# Mutating a minibinder against a Planctomycetaceae DUF4375 protein

The binder covered a largely helical face of a DUF4375 domain-containing protein from Planctomycetaceae, where hydrophobic patches lay on either side of a polar stretch. The structures and binding effects described here came from modelling, and experiments might show something different.

Target sequence: MSERLEEKTNPLMEAVTSDARWELEDELLVQVLGFTLYGYAFGVGRVIFLMDVEDINASVAGQLAALGVGPKYAQGLVEAAFECFMNEEDQSVHSQLVNIGHSHIASEDLSECVESIFKNTETLREHME

Starting binder, 63 residues: NSLADKLSGQNIKNGTDAVILLIIVISKMIEEGKSKKEIKEHIRMLIKLITQLGKKIEQELKQ

Backbone model:
Amino acid sequence: MSERLEEKTNPLMEAVTSDARWELEDELLVQVLGFTLYGYAFGVGRVIFLMDVEDINASVAGQLAALGVGPKYAQGLVEAAFECFMNEEDQSVHSQLVNIGHSHIASEDLSECVESIFKNTETLREHME
Amino acid sequence: NSLADKLSGQNIKNGTDAVILLIIVISKMIEEGKSKKEIKEHIRMLIKLITQLGKKIEQELKQ
Repeated sequence: MSERLEEKTNPLMEAVTSDARWELEDELLVQVLGFTLYGYAFGVGRVIFLMDVEDINASVAGQLAALGVGPKYAQGLVEAAFECFMNEEDQSVHSQLVNIGHSHIASEDLSECVESIFKNTETLREHME
Repeated sequence: NSLADKLSGQNIKNGTDAVILLIIVISKMIEEGKSKKEIKEHIRMLIKLITQLGKKIEQELKQ
């Protein structure tokens, strides 16, 4: 069940985690990845594979935990991303990261999505005051 | 939130492709007799994509 979703998300995760800019200890980068990944995975899971939300959320939490973050941290991030996505009025930074990931569900090449994760991390780092 | 507006990664191409895909899937769900609840959820996702695409198009038209 989640294997089909992971076939779509694995290229994104591989490209991000193999990039020289990737650092697990950079919490902001981990959050940007997590919210962007969630939007992509939710859209692919619901739209293409018609997966139940619970199965999508478990897969994303498992993928984040596999990076080396704590399981509770991964679960909390997924829960926050789900709530952002379900609230149509949410205009927060986290909501926009989810929207960006969701916009790539039909993309043939995820390189732009990968680049956005690193660029948006730097945008947020520079402007969080 | 103006900071959210500064984030990048959406463009007209990938947004358009996502909208088209979702329309196709919703049409198929209707033909297959999927529940109203499932179809409405997909419609909400479609509206989110269209809204974001519309914002992007409007931004580019102002240039």

The binder's first helix lay near target Val93 and Leu124, and the following loop reached Asn120, His104 and Glu112. Its second helix covered target Val47, Ile48 and Ile105, and its third ran past Arg46, Phe85 and His102. Each variant was made from, and compared with, the baseline, meaning the best design up to that point.

## A18I

A18I, in the second helix, was predicted to bind worse. Binder Ala18 had rested against target Ile105, and isoleucine added contact with Ser103. Binder Asn11 and Asn14 rearranged their hydrogen bonds, with Asn11 losing target Glu112, so the extra bulk may have disturbed the polar network nearby.

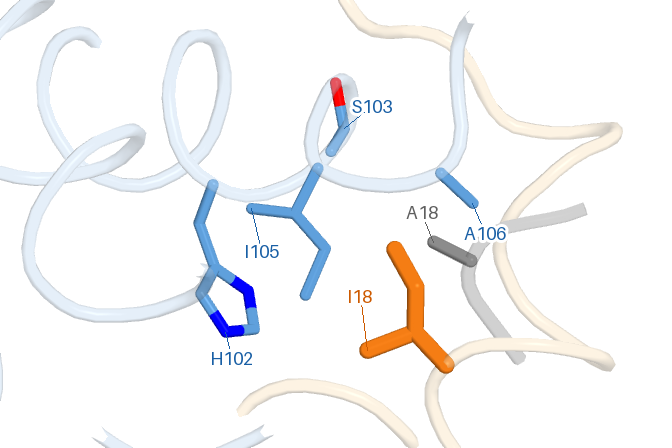
A18I beside target Ser103 and Ile105, with the old side chain gray, the new one orange and target residues blue. Each close-up shows one of several predicted models, with close polar atoms joined by dashes; the text goes by what most predictions agree on, which may be fewer bonds.

## L49F

L49F, in the third helix, gave a large predicted loss. Binder Leu49 had leaned on target His102, but the variant could not be placed reliably. An aromatic ring may have been too bulky there.

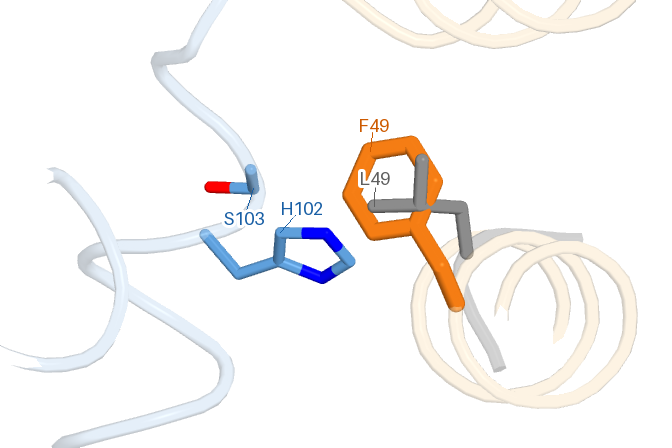
L49F near target His102 and Ser103, with the variant laid onto the earlier design's pose.

## N1H, R44N and M45L

With N1H, R44N and M45L, predicted binding was much weaker. Binder Asn1 and Arg44 had only grazed target Val93 and Glu88, respectively, while Met45 lay against Phe42, Arg46 and His102. No dependable complex emerged, and the three effects could not be separated.

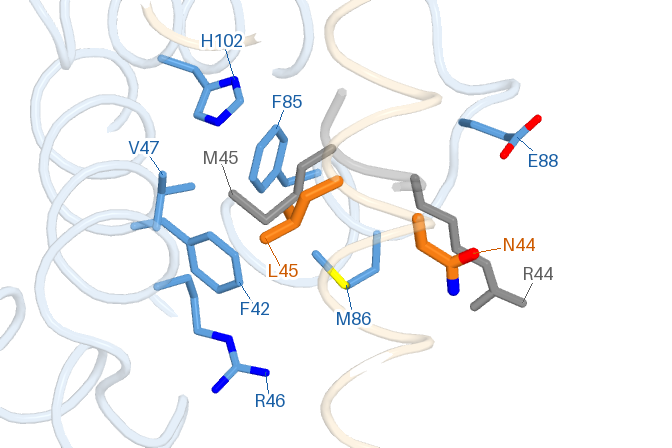
M45L and R44N near target Phe42, Arg46, Glu88 and His102.

## A18Y

A18Y underperformed badly in silico. With tyrosine replacing the methyl group that met target Ile105, the binding mode became uncertain. Together with A18I, this suggested little spare room at binder position 18.

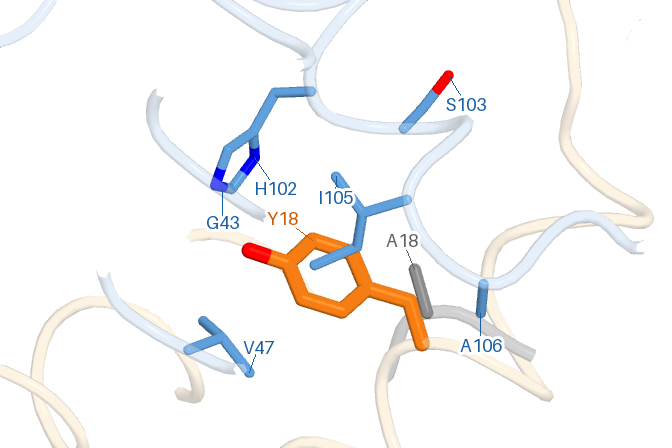
A18Y among target Val47, His102, Ser103 and Ile105.

## N14T

N14T, in the second helix, was predicted to bind better and became the baseline. Binder Asn14 had hydrogen-bonded to target Ser103 and His104, whereas threonine kept only the packing against His104. Binder Asn11 settled against target Glu112 and binder Gln52 gained a hydrogen bond to target Gln96, although some packing was lost elsewhere. The contacts did not clearly explain the gain.

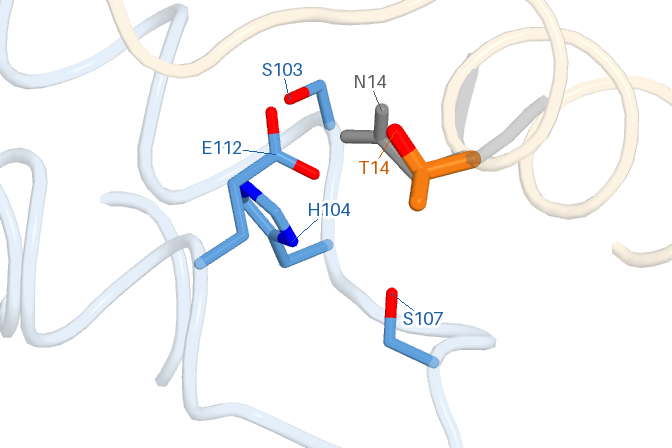
N14T beside target Ser103, His104, Ser107 and Glu112.

## A4I

A4I, in the first helix, brought a large predicted loss. Binder Ala4 had sat against target Val93 and Gln96, and the isoleucine variant found no convincing placement, leaving the cause unclear.

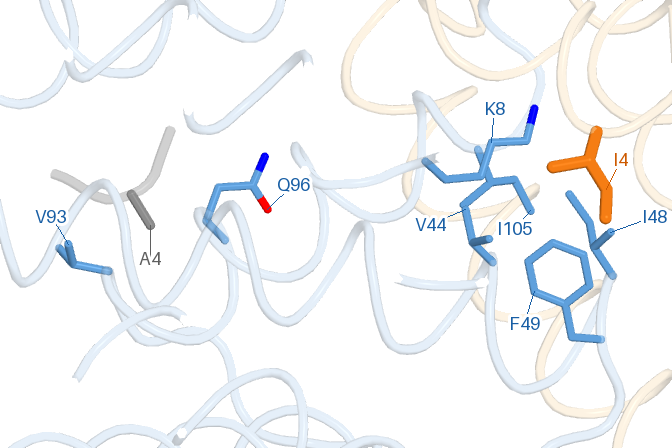
A4I laid onto the earlier design's pose, with target residues including Val93 and Gln96.

## M45F

Predicted binding was far weaker with M45F. In this baseline, binder Met45 touched target Phe42, Arg46, Val47, Phe85 and His102. The ring lost Val47 and His102, and binder Leu21 came away from target Ile105 and Ala106. In this background, the stiffer side chain may have unseated the neighbouring helix.

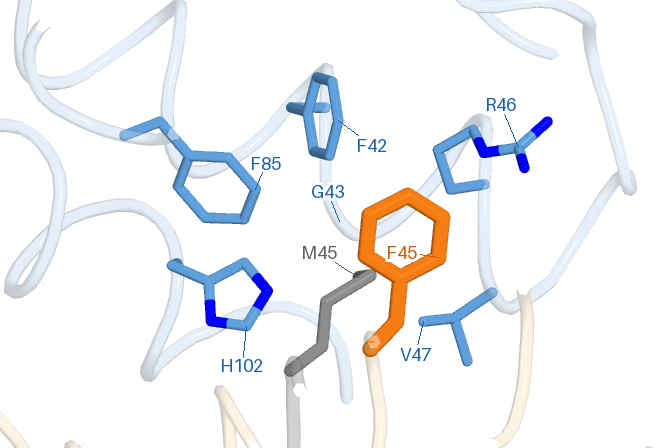
M45F among target Phe42, Arg46, Val47, Phe85 and His102.

## D17N

D17N, in the second helix, was predicted to bind much worse. The mutation removed a negative charge, but both side chains merely brushed target Ala106, so the contacts offered no explanation.

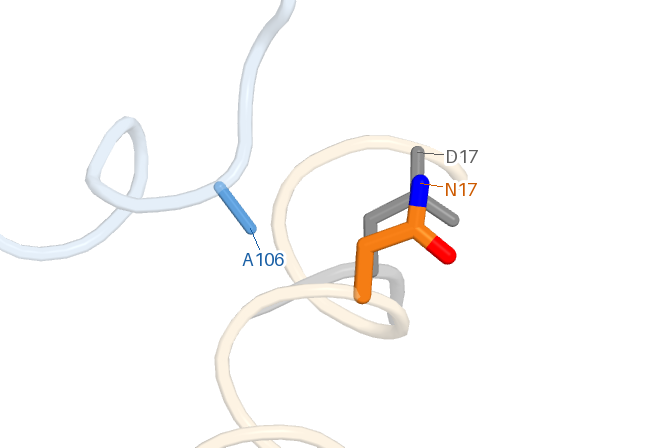
D17N beside target Ala106.

## K6Q, R44D and M45F

The combination of K6Q, R44D and M45F underperformed by a wide margin in silico and gave no trustworthy complex. Binder Lys6 had scarcely reached target Thr123, but Arg44 had formed a salt bridge with target Glu88, which aspartate would be expected to repel. That reversal was only a suspect, since M45F alone had also given a large predicted loss.

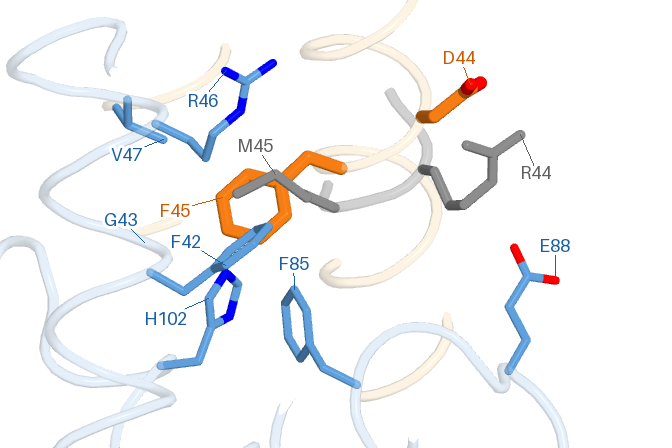
M45F and R44D near target Phe42, Phe85, Glu88 and His102.

## L21F

L21F, in the second helix, produced a large predicted loss. Phenylalanine kept the leucine's contacts with target Ile48, Ile105 and Ala106 and added Val47, while binder Asn11 lost its packing against target Glu112. The ring may have fitted this aliphatic patch less comfortably, though the contacts alone did not account for so large a drop.

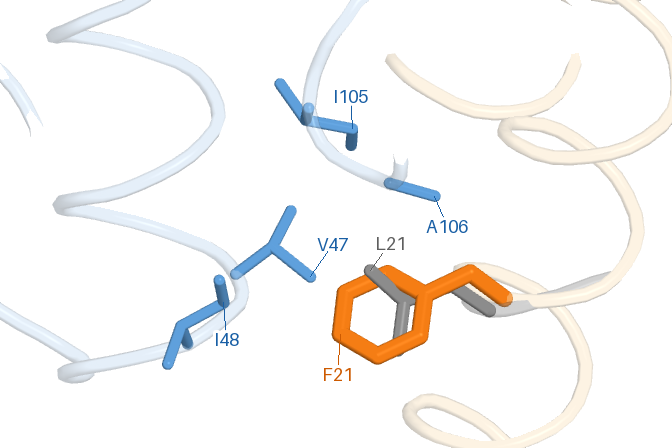
L21F against target Val47, Ile48, Ile105 and Ala106.

## N11H

With N11H, in the loop, predicted binding fell sharply. Binder Asn11 had packed against and hydrogen-bonded to target Glu112, which histidine hardly reached. Binder His42 and Met45 also lost target Val47. The larger ring probably could not present a donor to the carboxylate at a suitable angle.

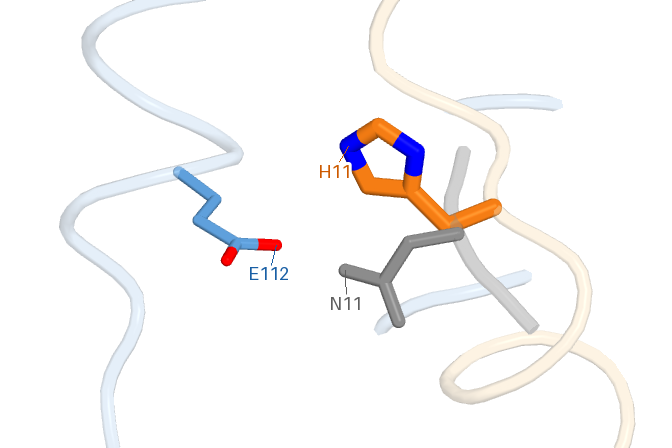
N11H beside target Glu112.

## N11S

N11S outperformed the baseline in silico and was carried forward with N14T. Where asparagine had bonded to target Glu112 through its side chain, serine used both side chain and backbone, and binder Thr14 gained a hydrogen bond to Glu112 too. A short side chain plausibly let these donors gather around the carboxylate, outweighing the loss of binder Gly9's bond to target His104.

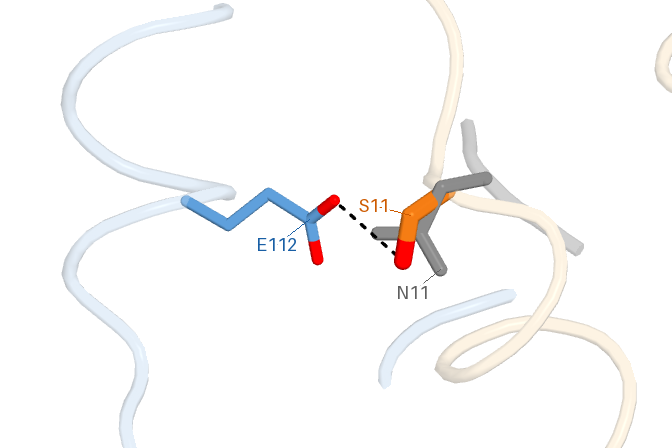
N11S beside target Glu112.

## A4I, G15L and M45F

Together, A4I, G15L and M45F gave a predicted gain, and all three joined the baseline. Binder Ile4 extended the alanine's contact with target Val93 to Ser92 and Gln96. Binder Met45 had by then touched only target Val47 and His102; phenylalanine kept these and added Phe42, Phe85 and Met86, a patch chemically suited to an aromatic ring. Binder Leu15, like the glycine, only skimmed target Ser103, and the loop gained hydrogen bonds to target Gln96, His104 and Asn120 while losing one to Ser103.

A4I and M45F had each been a large predicted loss alone, before Ser11 was present. Their effects apparently depended on context, and no single mutation could be credited.

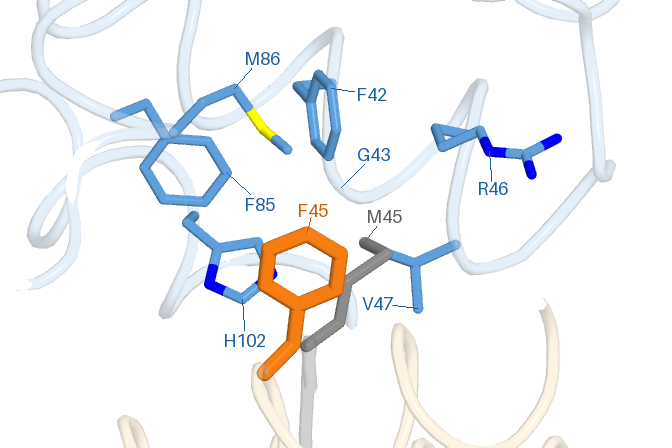
M45F among target Phe42, Val47, Phe85, Met86 and His102.

## D17Q

D17Q left predicted binding about the same and was not kept. Glutamine brushed target Ala106, as aspartate had, and also Ser107, while binder Arg44 lost its packing against target Glu88. The charge at binder position 17 thus seemed dispensable in this background, leaving the D17N result unexplained.

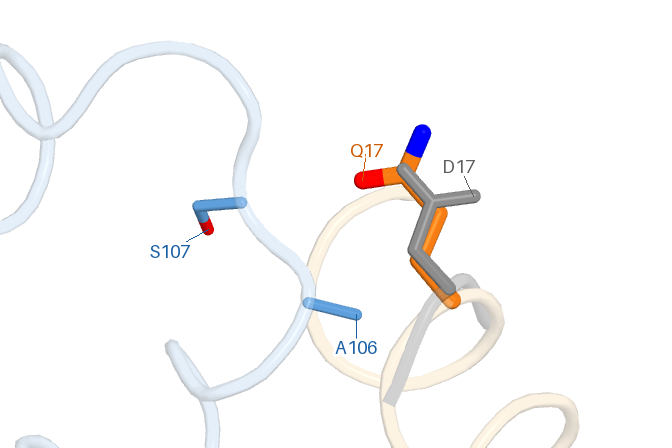
D17Q beside target Ala106 and Ser107.

## L7Y, V25I and E38D

The variant carrying L7Y, V25I and E38D was predicted to bind worse. Binder Tyr7 added target Thr123 to the leucine's contacts, Ile25 firmed up marginal contacts with target Val47 and Ile48, and Asp38 made a salt bridge with target Arg46, which glutamate had only grazed. However, binder Leu3 lost target Val93 and Leu124, and Ile4 lost Ser92. Tyrosine may have displaced the first helix, but it was not tested alone.

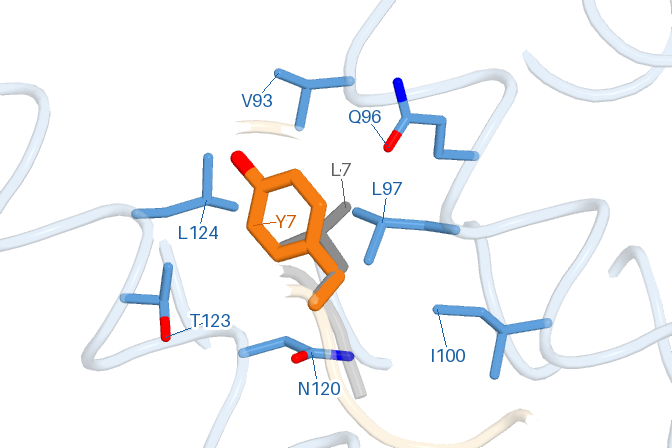
L7Y among target Val93, Gln96, Asn120, Thr123 and Leu124.

## H42V

H42V, in the third helix, made no appreciable difference to predicted binding and was not adopted. Binder His42 had lain against target Val47 and hydrogen-bonded to its backbone, while valine made no lasting contact. Either those interactions contributed little, or a new contact between binder Leu22 and target Ile105 compensated.

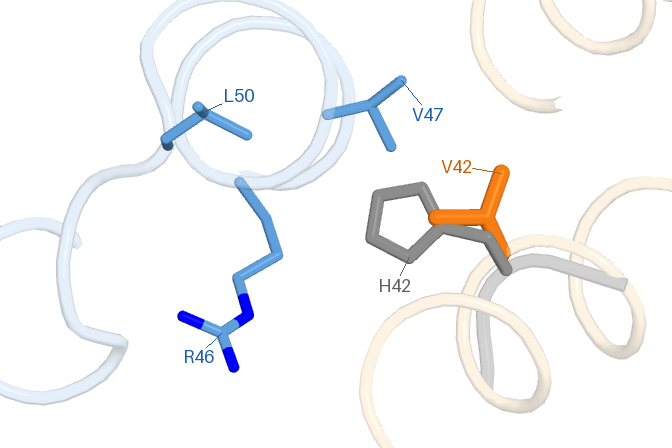
H42V near target Arg46, Val47 and Leu50.

## The final design

The best design carried A4I, N11S, N14T, G15L and M45F. It was predicted to bind far better than the starting binder, with a confidently modelled interface.

Final binder: NSLIDKLSGQSIKTLTDAVILLIIVISKMIEEGKSKKEIKEHIRFLIKLITQLGKKIEQELKQ

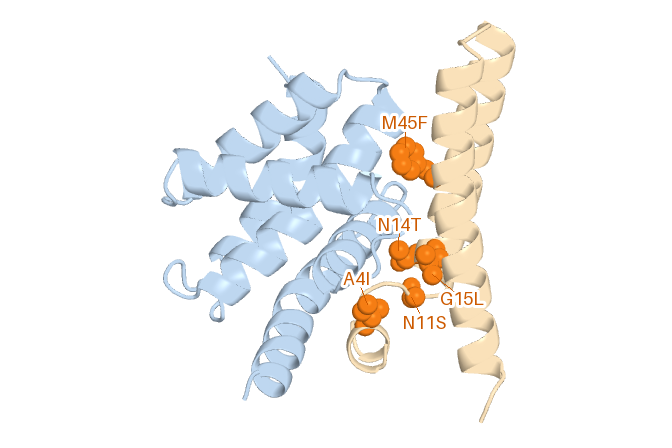
The final complex, with the target pale blue, the binder pale orange and side chains that differ from the start as orange spheres.

## What this target wants

The predictions favored small polar side chains in the middle of the interface: binder Ser11 and Thr14, both hydrogen-bonded to target Glu112. The adjoining loop also bonded to target Gln96, His104 and Asn120.

On the flanks, they favored closely fitted hydrophobic residues. Binder Leu3, Ile4 and Leu7 covered the surface around target Val93 and Leu124, Ala18 and Leu21 met Ile105, and Leu49 met His102. Binder Phe45 sat among target Phe42, Phe85 and Met86, although it and Ile4 were favored only together, alongside Leu15 and with Ser11 in place. Binder Glu41 and Arg44 supplied complementary charges for target Arg46 and Glu88, though neither was tested alone.

Glutamine at binder position 17 and valine at 42 were tolerated. The predictions argued against added bulk at 18, rings at 11, 21 and 49, and, for unclear reasons, asparagine at 17. Extra contact at a mutated position was a poor guide by itself, since several predicted losses gained it while giving up interactions elsewhere.